Researcher: The target is a CdiI immunity protein domain-containing protein from Curtobacterium.

Target sequence: MENNEFFREVAARAPEFKSLLAAEFNYDWELDWPDVESVLVHDLDGASYSENEQYRDELDYLLDALPTEGVADEFFKFVGSGLSPKADLGKSARTWMVELRDRVEKNCAIKEGDAG

Starting binder sequence: PPPPPEPPAPRRRRARRRRTPAERLDSLFANFLDFLDFYRDAAAAGLLNPDSFARRLRRYDEMFRRILA

Folding the sequences together gives this model.
Amino acid sequence: MENNEFFREVAARAPEFKSLLAAEFNYDWELDWPDVESVLVHDLDGASYSENEQYRDELDYLLDALPTEGVADEFFKFVGSGLSPKADLGKSARTWMVELRDRVEKNCAIKEGDAG
Amino acid sequence: PPPPPEPPAPRRRRARRRRTPAERLDSLFANFLDFLDFYRDAAAAGLLNPDSFARRLRRYDEMFRRILA
Repeated sequence: MENNEFFREVAARAPEFKSLLAAEFNYDWELDWPDVESVLVHDLDGASYSENEQYRDELDYLLDALPTEGVADEFFKFVGSGLSPKADLGKSARTWMVELRDRVEKNCAIKEGDAG
Repeated sequence: PPPPPEPPAPRRRRARRRRTPAERLDSLFANFLDFLDFYRDAAAAGLLNPDSFARRLRRYDEMFRRILA
């Protein structure tokens, strides 16, 4: 299979994360948002329990399906994200995805039990 | 359809020319149509989250309204 077919199949298994990358982090995203953190507050922290659960499950899948930094970087380009983790955050794509996975897992715990 | 040729690399600086409202609208329409196609596929695969779908639709409404205002 061509890399494009592989990435298309991977994206189809991760619709929430693909939508974060392509819809919220579109090429003009900086006109709507002051920084990456503001997007995450709105799209992850402000999302429902079930949305955060789905993000977590998708990120677990993606980290397994995209095992190297190079493949993960190409995936971000493939989905048409306006975000480059290296350029915008000084992080590799996989490092950022791990951080997001941890973030949404914490959100799930908060939203389920409000355990503070 | 096949993805467009390589998009411009994401930039922290906007030294390139500003996009016109018409260019932004065209881009947002294409982005929205891709979102709809993708979420229809997600629904067929049992992966559609109704909360996310509703929230994304509200976000697109907000983005279109800003361009058209």

All structures and binding outcomes here are computed predictions, not measurements.

What does R24E/N31Y/A42F do to the binder?

Modeller: It is predicted to impair binding greatly, so the starting binder remains the parent sequence. There, R24 lies against target D28 and L31, N31 hydrogen-bonds to the backbone of target A22, and A42 rests on target P15. The new design cannot be placed reliably. Glutamate may repel target D28, or the aromatic rings may not fit, but these effects cannot be separated.

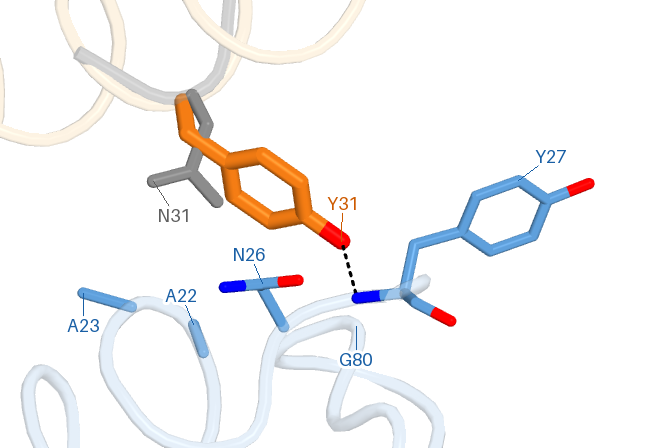
N31Y near target A22, A23 and N26, with the old side chain gray, the new one orange and target residues blue. Here and below, any dashes link polar atoms that lie close in one sampled model; the description keeps to bonds found in a majority of the models.

Researcher: How about R19K/L47W/D51E?

Modeller: That design is less likely to bind, by the model. K19 preserves the salt bridge to target D28. W47 still meets target R13 but loses leucine's contact with target P15 and its backbone hydrogen bond to target Q54. The binder's new E51 and its neighbour N49 both let go of target S50, suggesting that this region accommodates the larger side chains poorly.

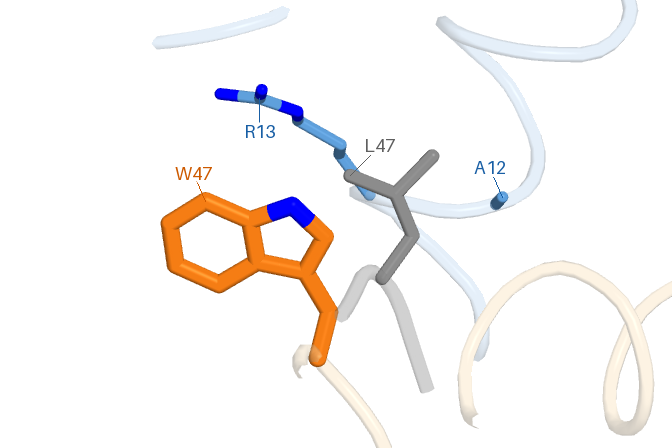
L47W beside target A12 and R13, with the old binder laid onto the new pose.

Researcher: What happens with R12I/D34E/F38L?

Modeller: Predicted binding is about the same, and the parent sequence stays. E34 keeps aspartate's salt bridge to target K18, so either acid seems to serve. L38 trades phenylalanine's contacts with target A11 and A12 for target P15, while staying against K18. Binder R12 only grazes target D88, leaving little to lose.

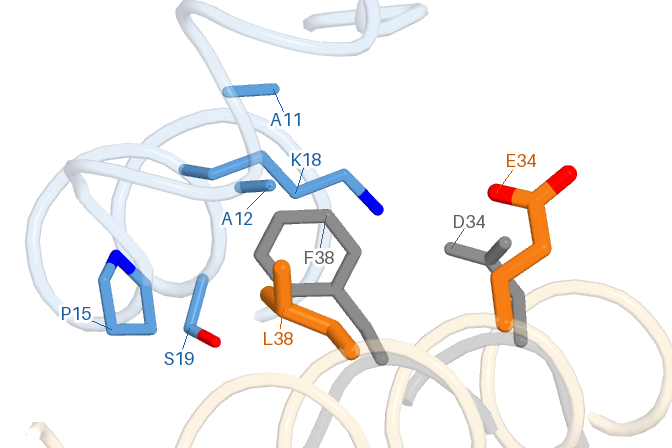
F38L and D34E with target A11, A12, P15 and K18.

Researcher: And R24W/R55H?

Modeller: The pair is predicted to impair binding. W24 covers target D28 and L31 as arginine does. H55 touches target D43 but lacks the salt bridges to target D43 and E51, and binder Y39 loses its hydrogen bond to target E16. A short, mostly neutral histidine probably suits this acidic patch less well.

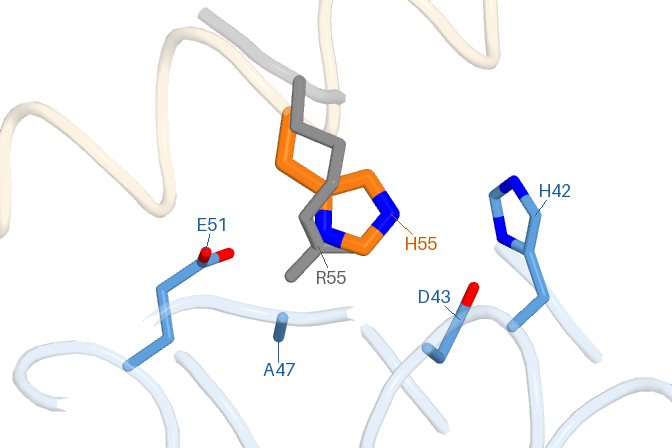
R55H among target H42, D43, A47 and E51.

Researcher: How does N49L/Y60I fare?

Modeller: Binding becomes much less likely, by the model. Binder N49 hydrogen-bonds to target S50 and Q54, whereas leucine has no polar side-chain group and simply leans on Q54. I60 loses the ring's contact with target A23. Either loss could matter.

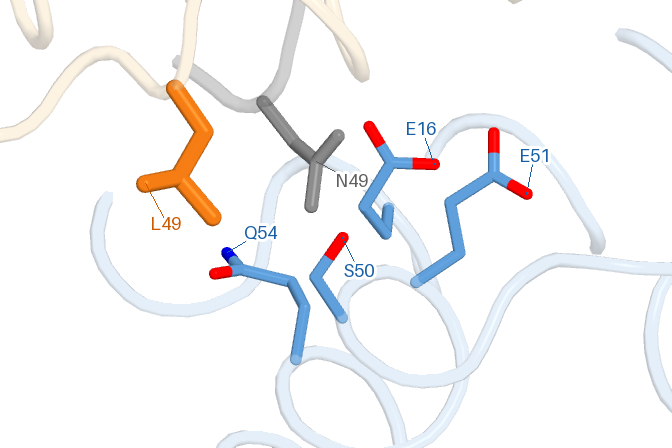
N49L near target S50, E51 and Q54.

Researcher: What about S52N/R59Y?

Modeller: A large impairment is predicted, with no dependable bound arrangement. In the parent sequence, the small S52 hydrogen-bonds to target E16 and sits against target E51, while R59 pairs with target E24 and lies along target W33. Crowding at binder position 52 and lost charge at 59 are both plausible causes.

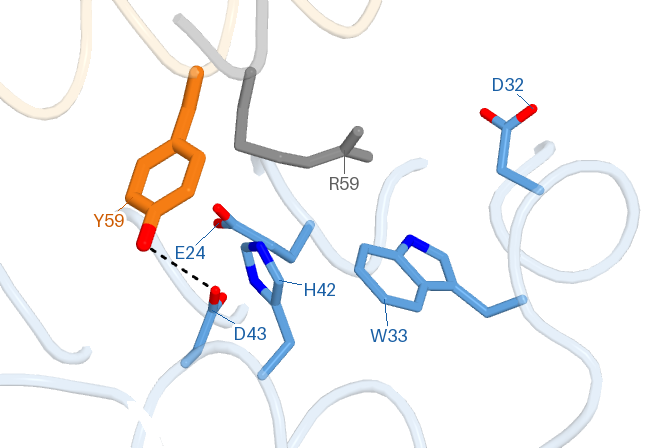
R59Y with target E24, D32 and W33.

Researcher: What does P7I/R59Q give?

Modeller: This design is also far less likely to bind, by the model. Binder position 7 has no lasting target contact either way. Q59 hydrogen-bonds to target E24 and D43 but gives up the salt bridge and the contact with target W33. Neutral hydrogen bonds appear to be a poor substitute for arginine here.

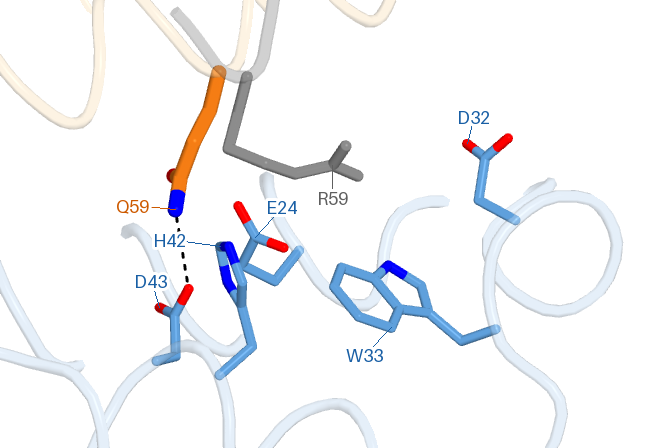
R59Q among target E24, W33, H42 and D43.

Researcher: And R11Q/R66K?

Modeller: Predicted binding is essentially unchanged, so neither replacement is kept. K66 retains the salt bridge to target D32 and adds a hydrogen bond to the backbone of target L31, suggesting that either positive side chain works. Q11 loses only glancing contacts with target E30 and D88.

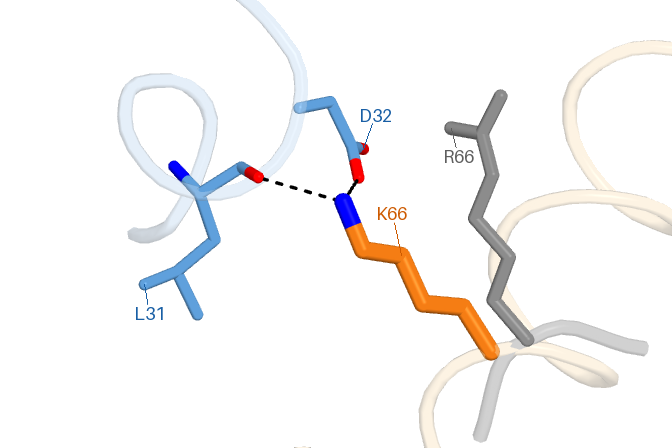
R66K beside target L31 and D32.

Researcher: What comes of E6L/P10Q?

Modeller: It is predicted to improve binding and becomes the parent sequence. Neither position holds a target contact before or after, so their contacts do not explain the gain. Binder R16 acquires a hydrogen bond to the backbone of target G82, possibly an indirect effect.

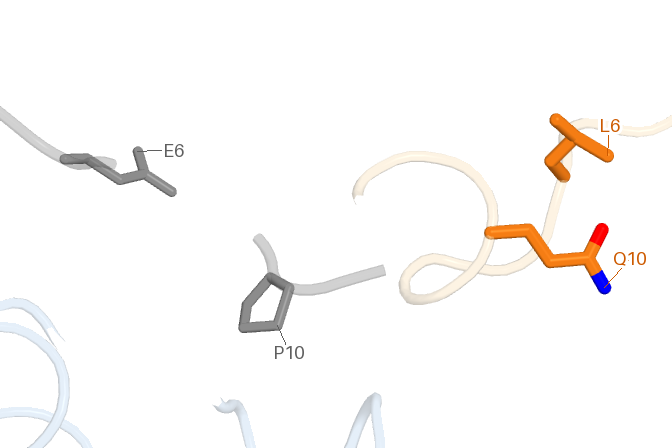
P10Q and E6L, with the old binder laid onto the new pose and no target residue close enough to draw.

Researcher: From there, what does R16T/R55E/Y60Q do?

Modeller: It makes binding far less likely, by the model, which finds no convincing placement. In the parent sequence, R16 forms a salt bridge with target E30, R55 pairs with target D43 and E51, and Y60 covers target A23. Reversing the charge at binder position 55 probably causes repulsion, though the other replacements may contribute.

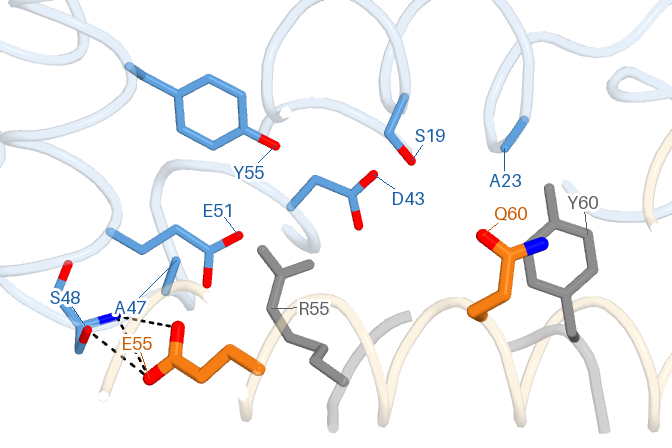
R55E and Y60Q with target A23, D43 and E51.

Researcher: How about A9L/F35L?

Modeller: Predicted binding holds level, and the parent sequence stays. L9 settles against target A87 and L35 against target S19, where the old residues make only marginal contact. Binder R12 loses a salt bridge to target D88, which may offset the added packing.

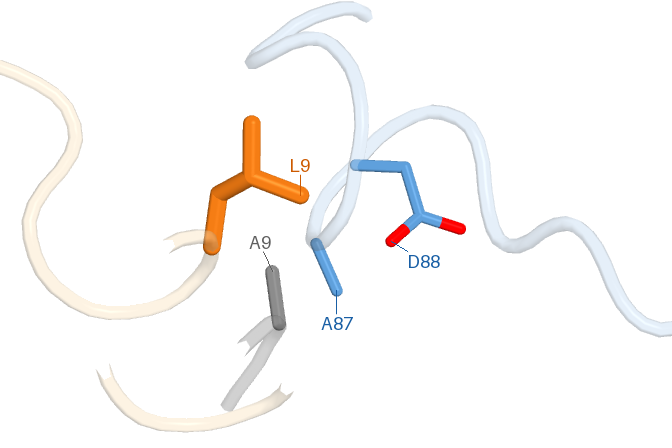
A9L near target A87 and D88.

Researcher: What is the outcome for F38D/A45R/Y60F?

Modeller: The design is more likely to bind, by the model, and all three replacements carry forward. D38 gives up the ring's contacts with target A11 and A12 for a salt bridge to target K18. R45 reaches where alanine cannot, pairing with target E9 and resting on target A12. F60 keeps the contact with target A23 without a hydroxyl. The new charge pairs are a likely explanation, although no replacement is tested alone.

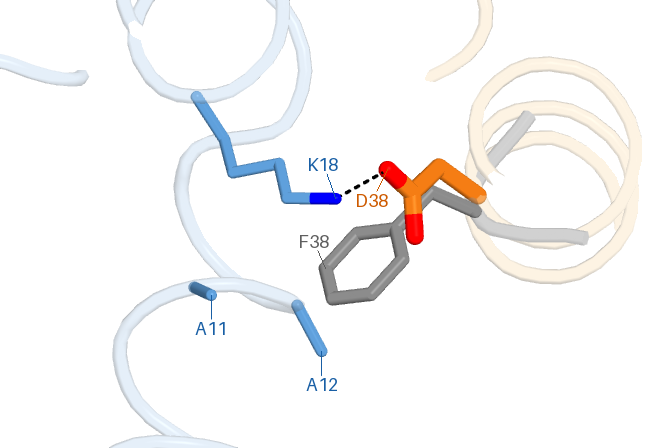
F38D beside target A11, A12 and K18.

Researcher: And R45V/R59H?

Modeller: That is predicted to impair binding severely. V45 loses target E9 and A12. H59 still touches target W33 and hydrogen-bonds to target E24, but arginine's salt bridges to target E24 and D32 disappear. Both replacements remove reach and positive charge, which these acidic sites seem to favor.

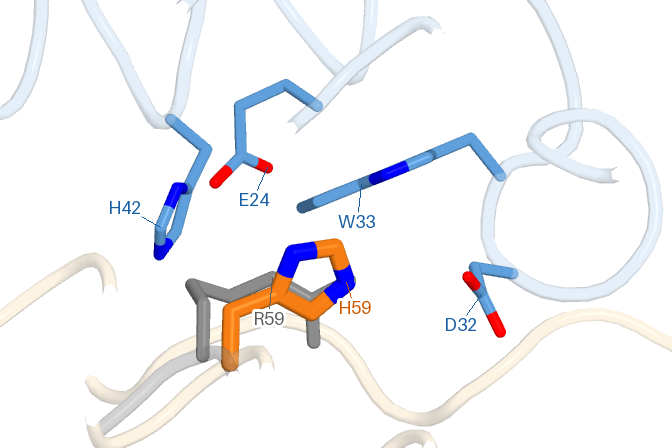
R59H with target E24, D32, W33 and H42.

Researcher: What does F35H/Y39Q do?

Modeller: It is predicted to improve binding, making it the new parent sequence. H35 only brushes target S19, as phenylalanine does. Q39 loses tyrosine's hydrogen bond to target E16 and its packing against target S19. The contacts do not account for the improvement.

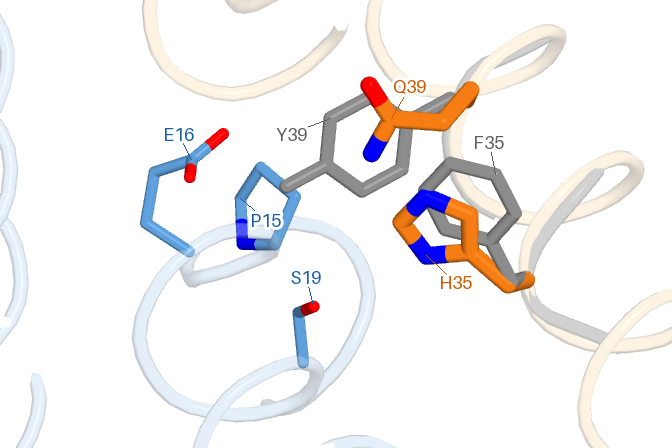
Y39Q and F35H near target P15, E16 and S19.

Researcher: How does R45S/R66A compare?

Modeller: It is much less likely to bind, by the model. The short side chains lose the salt bridges to target E9 and D32, along with packing against target A12 and L31. The binder shifts, and its A42 and L47 leave target P15. One or both arginines may help hold it in position.

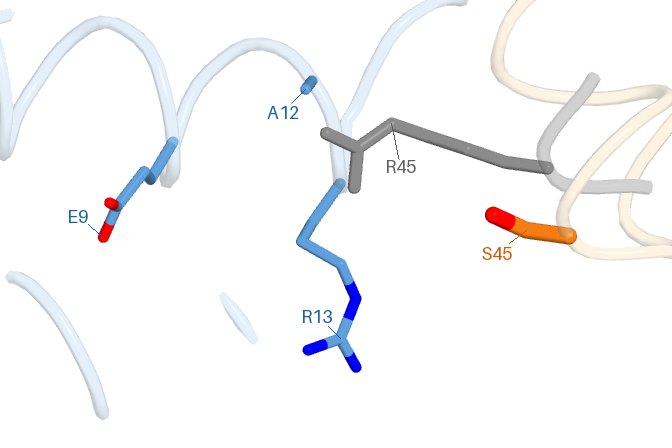
R45S beside target E9, A12 and R13.

Researcher: What about R24Y/R55H?

Modeller: The prediction is a large impairment of binding. Y24 exchanges packing against target D28 and L31 for a hydrogen bond to target D32. H55 touches target D43 and E51 but loses the salt bridge to E51 and the hydrogen bond to the backbone of target G46. This again suggests a need for arginine, although both designs with H55 also alter binder position 24.

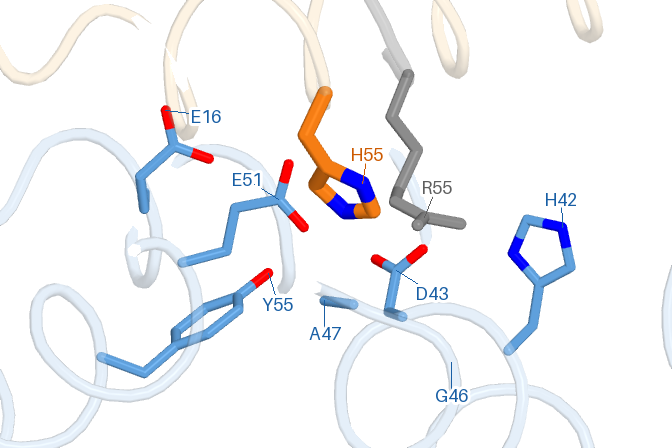
R55H among target H42, D43, G46 and E51.

Researcher: And L47N/R66L?

Modeller: These replacements are predicted to impair binding sharply. Polar N47 loses leucine's packing against target R13 and P15 and only skims target Q54. L66 keeps the contact with target L31 but cannot pair with target D32. Lost nonpolar contact and lost charge may both contribute.

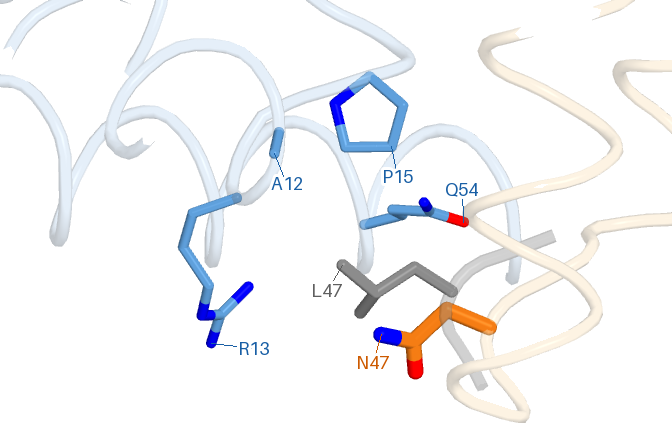
L47N near target R13, P15 and Q54.

Researcher: Which design is best overall?

Modeller: The one carrying E6L/P10Q/F35H/F38D/Y39Q/A45R/Y60F. By the model, it is far more likely to bind than the starting binder, and its interface is predicted with confidence.

Final binder sequence: PPPPPLPPAQRRRRARRRRTPAERLDSLFANFLDHLDDQRDAAARGLLNPDSFARRLRRFDEMFRRILA

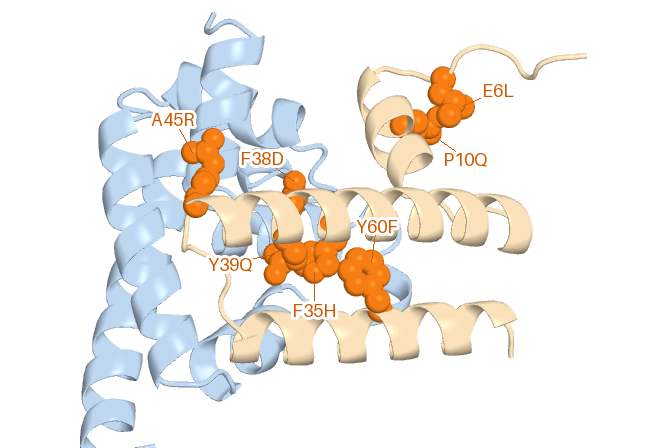
The whole final complex, with the target pale blue, the binder pale orange and side chains that differ from the start as orange spheres.

Researcher: What does this target want from a binder?

Modeller: The predictions favor long, positive side chains facing its acids: binder R45 at target E9, R55 at target E51, R59 at target E24 and D32, and arginine or lysine at binder position 66 for target D32. Binder R56 also pairs with target E24 and D43, though it is never replaced. Target K18 takes the opposite charge, supplied by binder D34 and D38.

Around these pairs, the predictions favor leucine at binder position 47 against target R13 and P15, an aromatic ring at 60 over target A23, and the compact, polar N49, D51 and S52 for hydrogen bonds along target S48 to Q54. Binder positions 35 and 39 accept polar residues.

They disfavor neutral or acidic replacements for binder R45, R55, R59 and R66, and designs that add bulk at binder positions 42, 47 or 52. Because every design changes several residues together, each single-position preference remains an inference.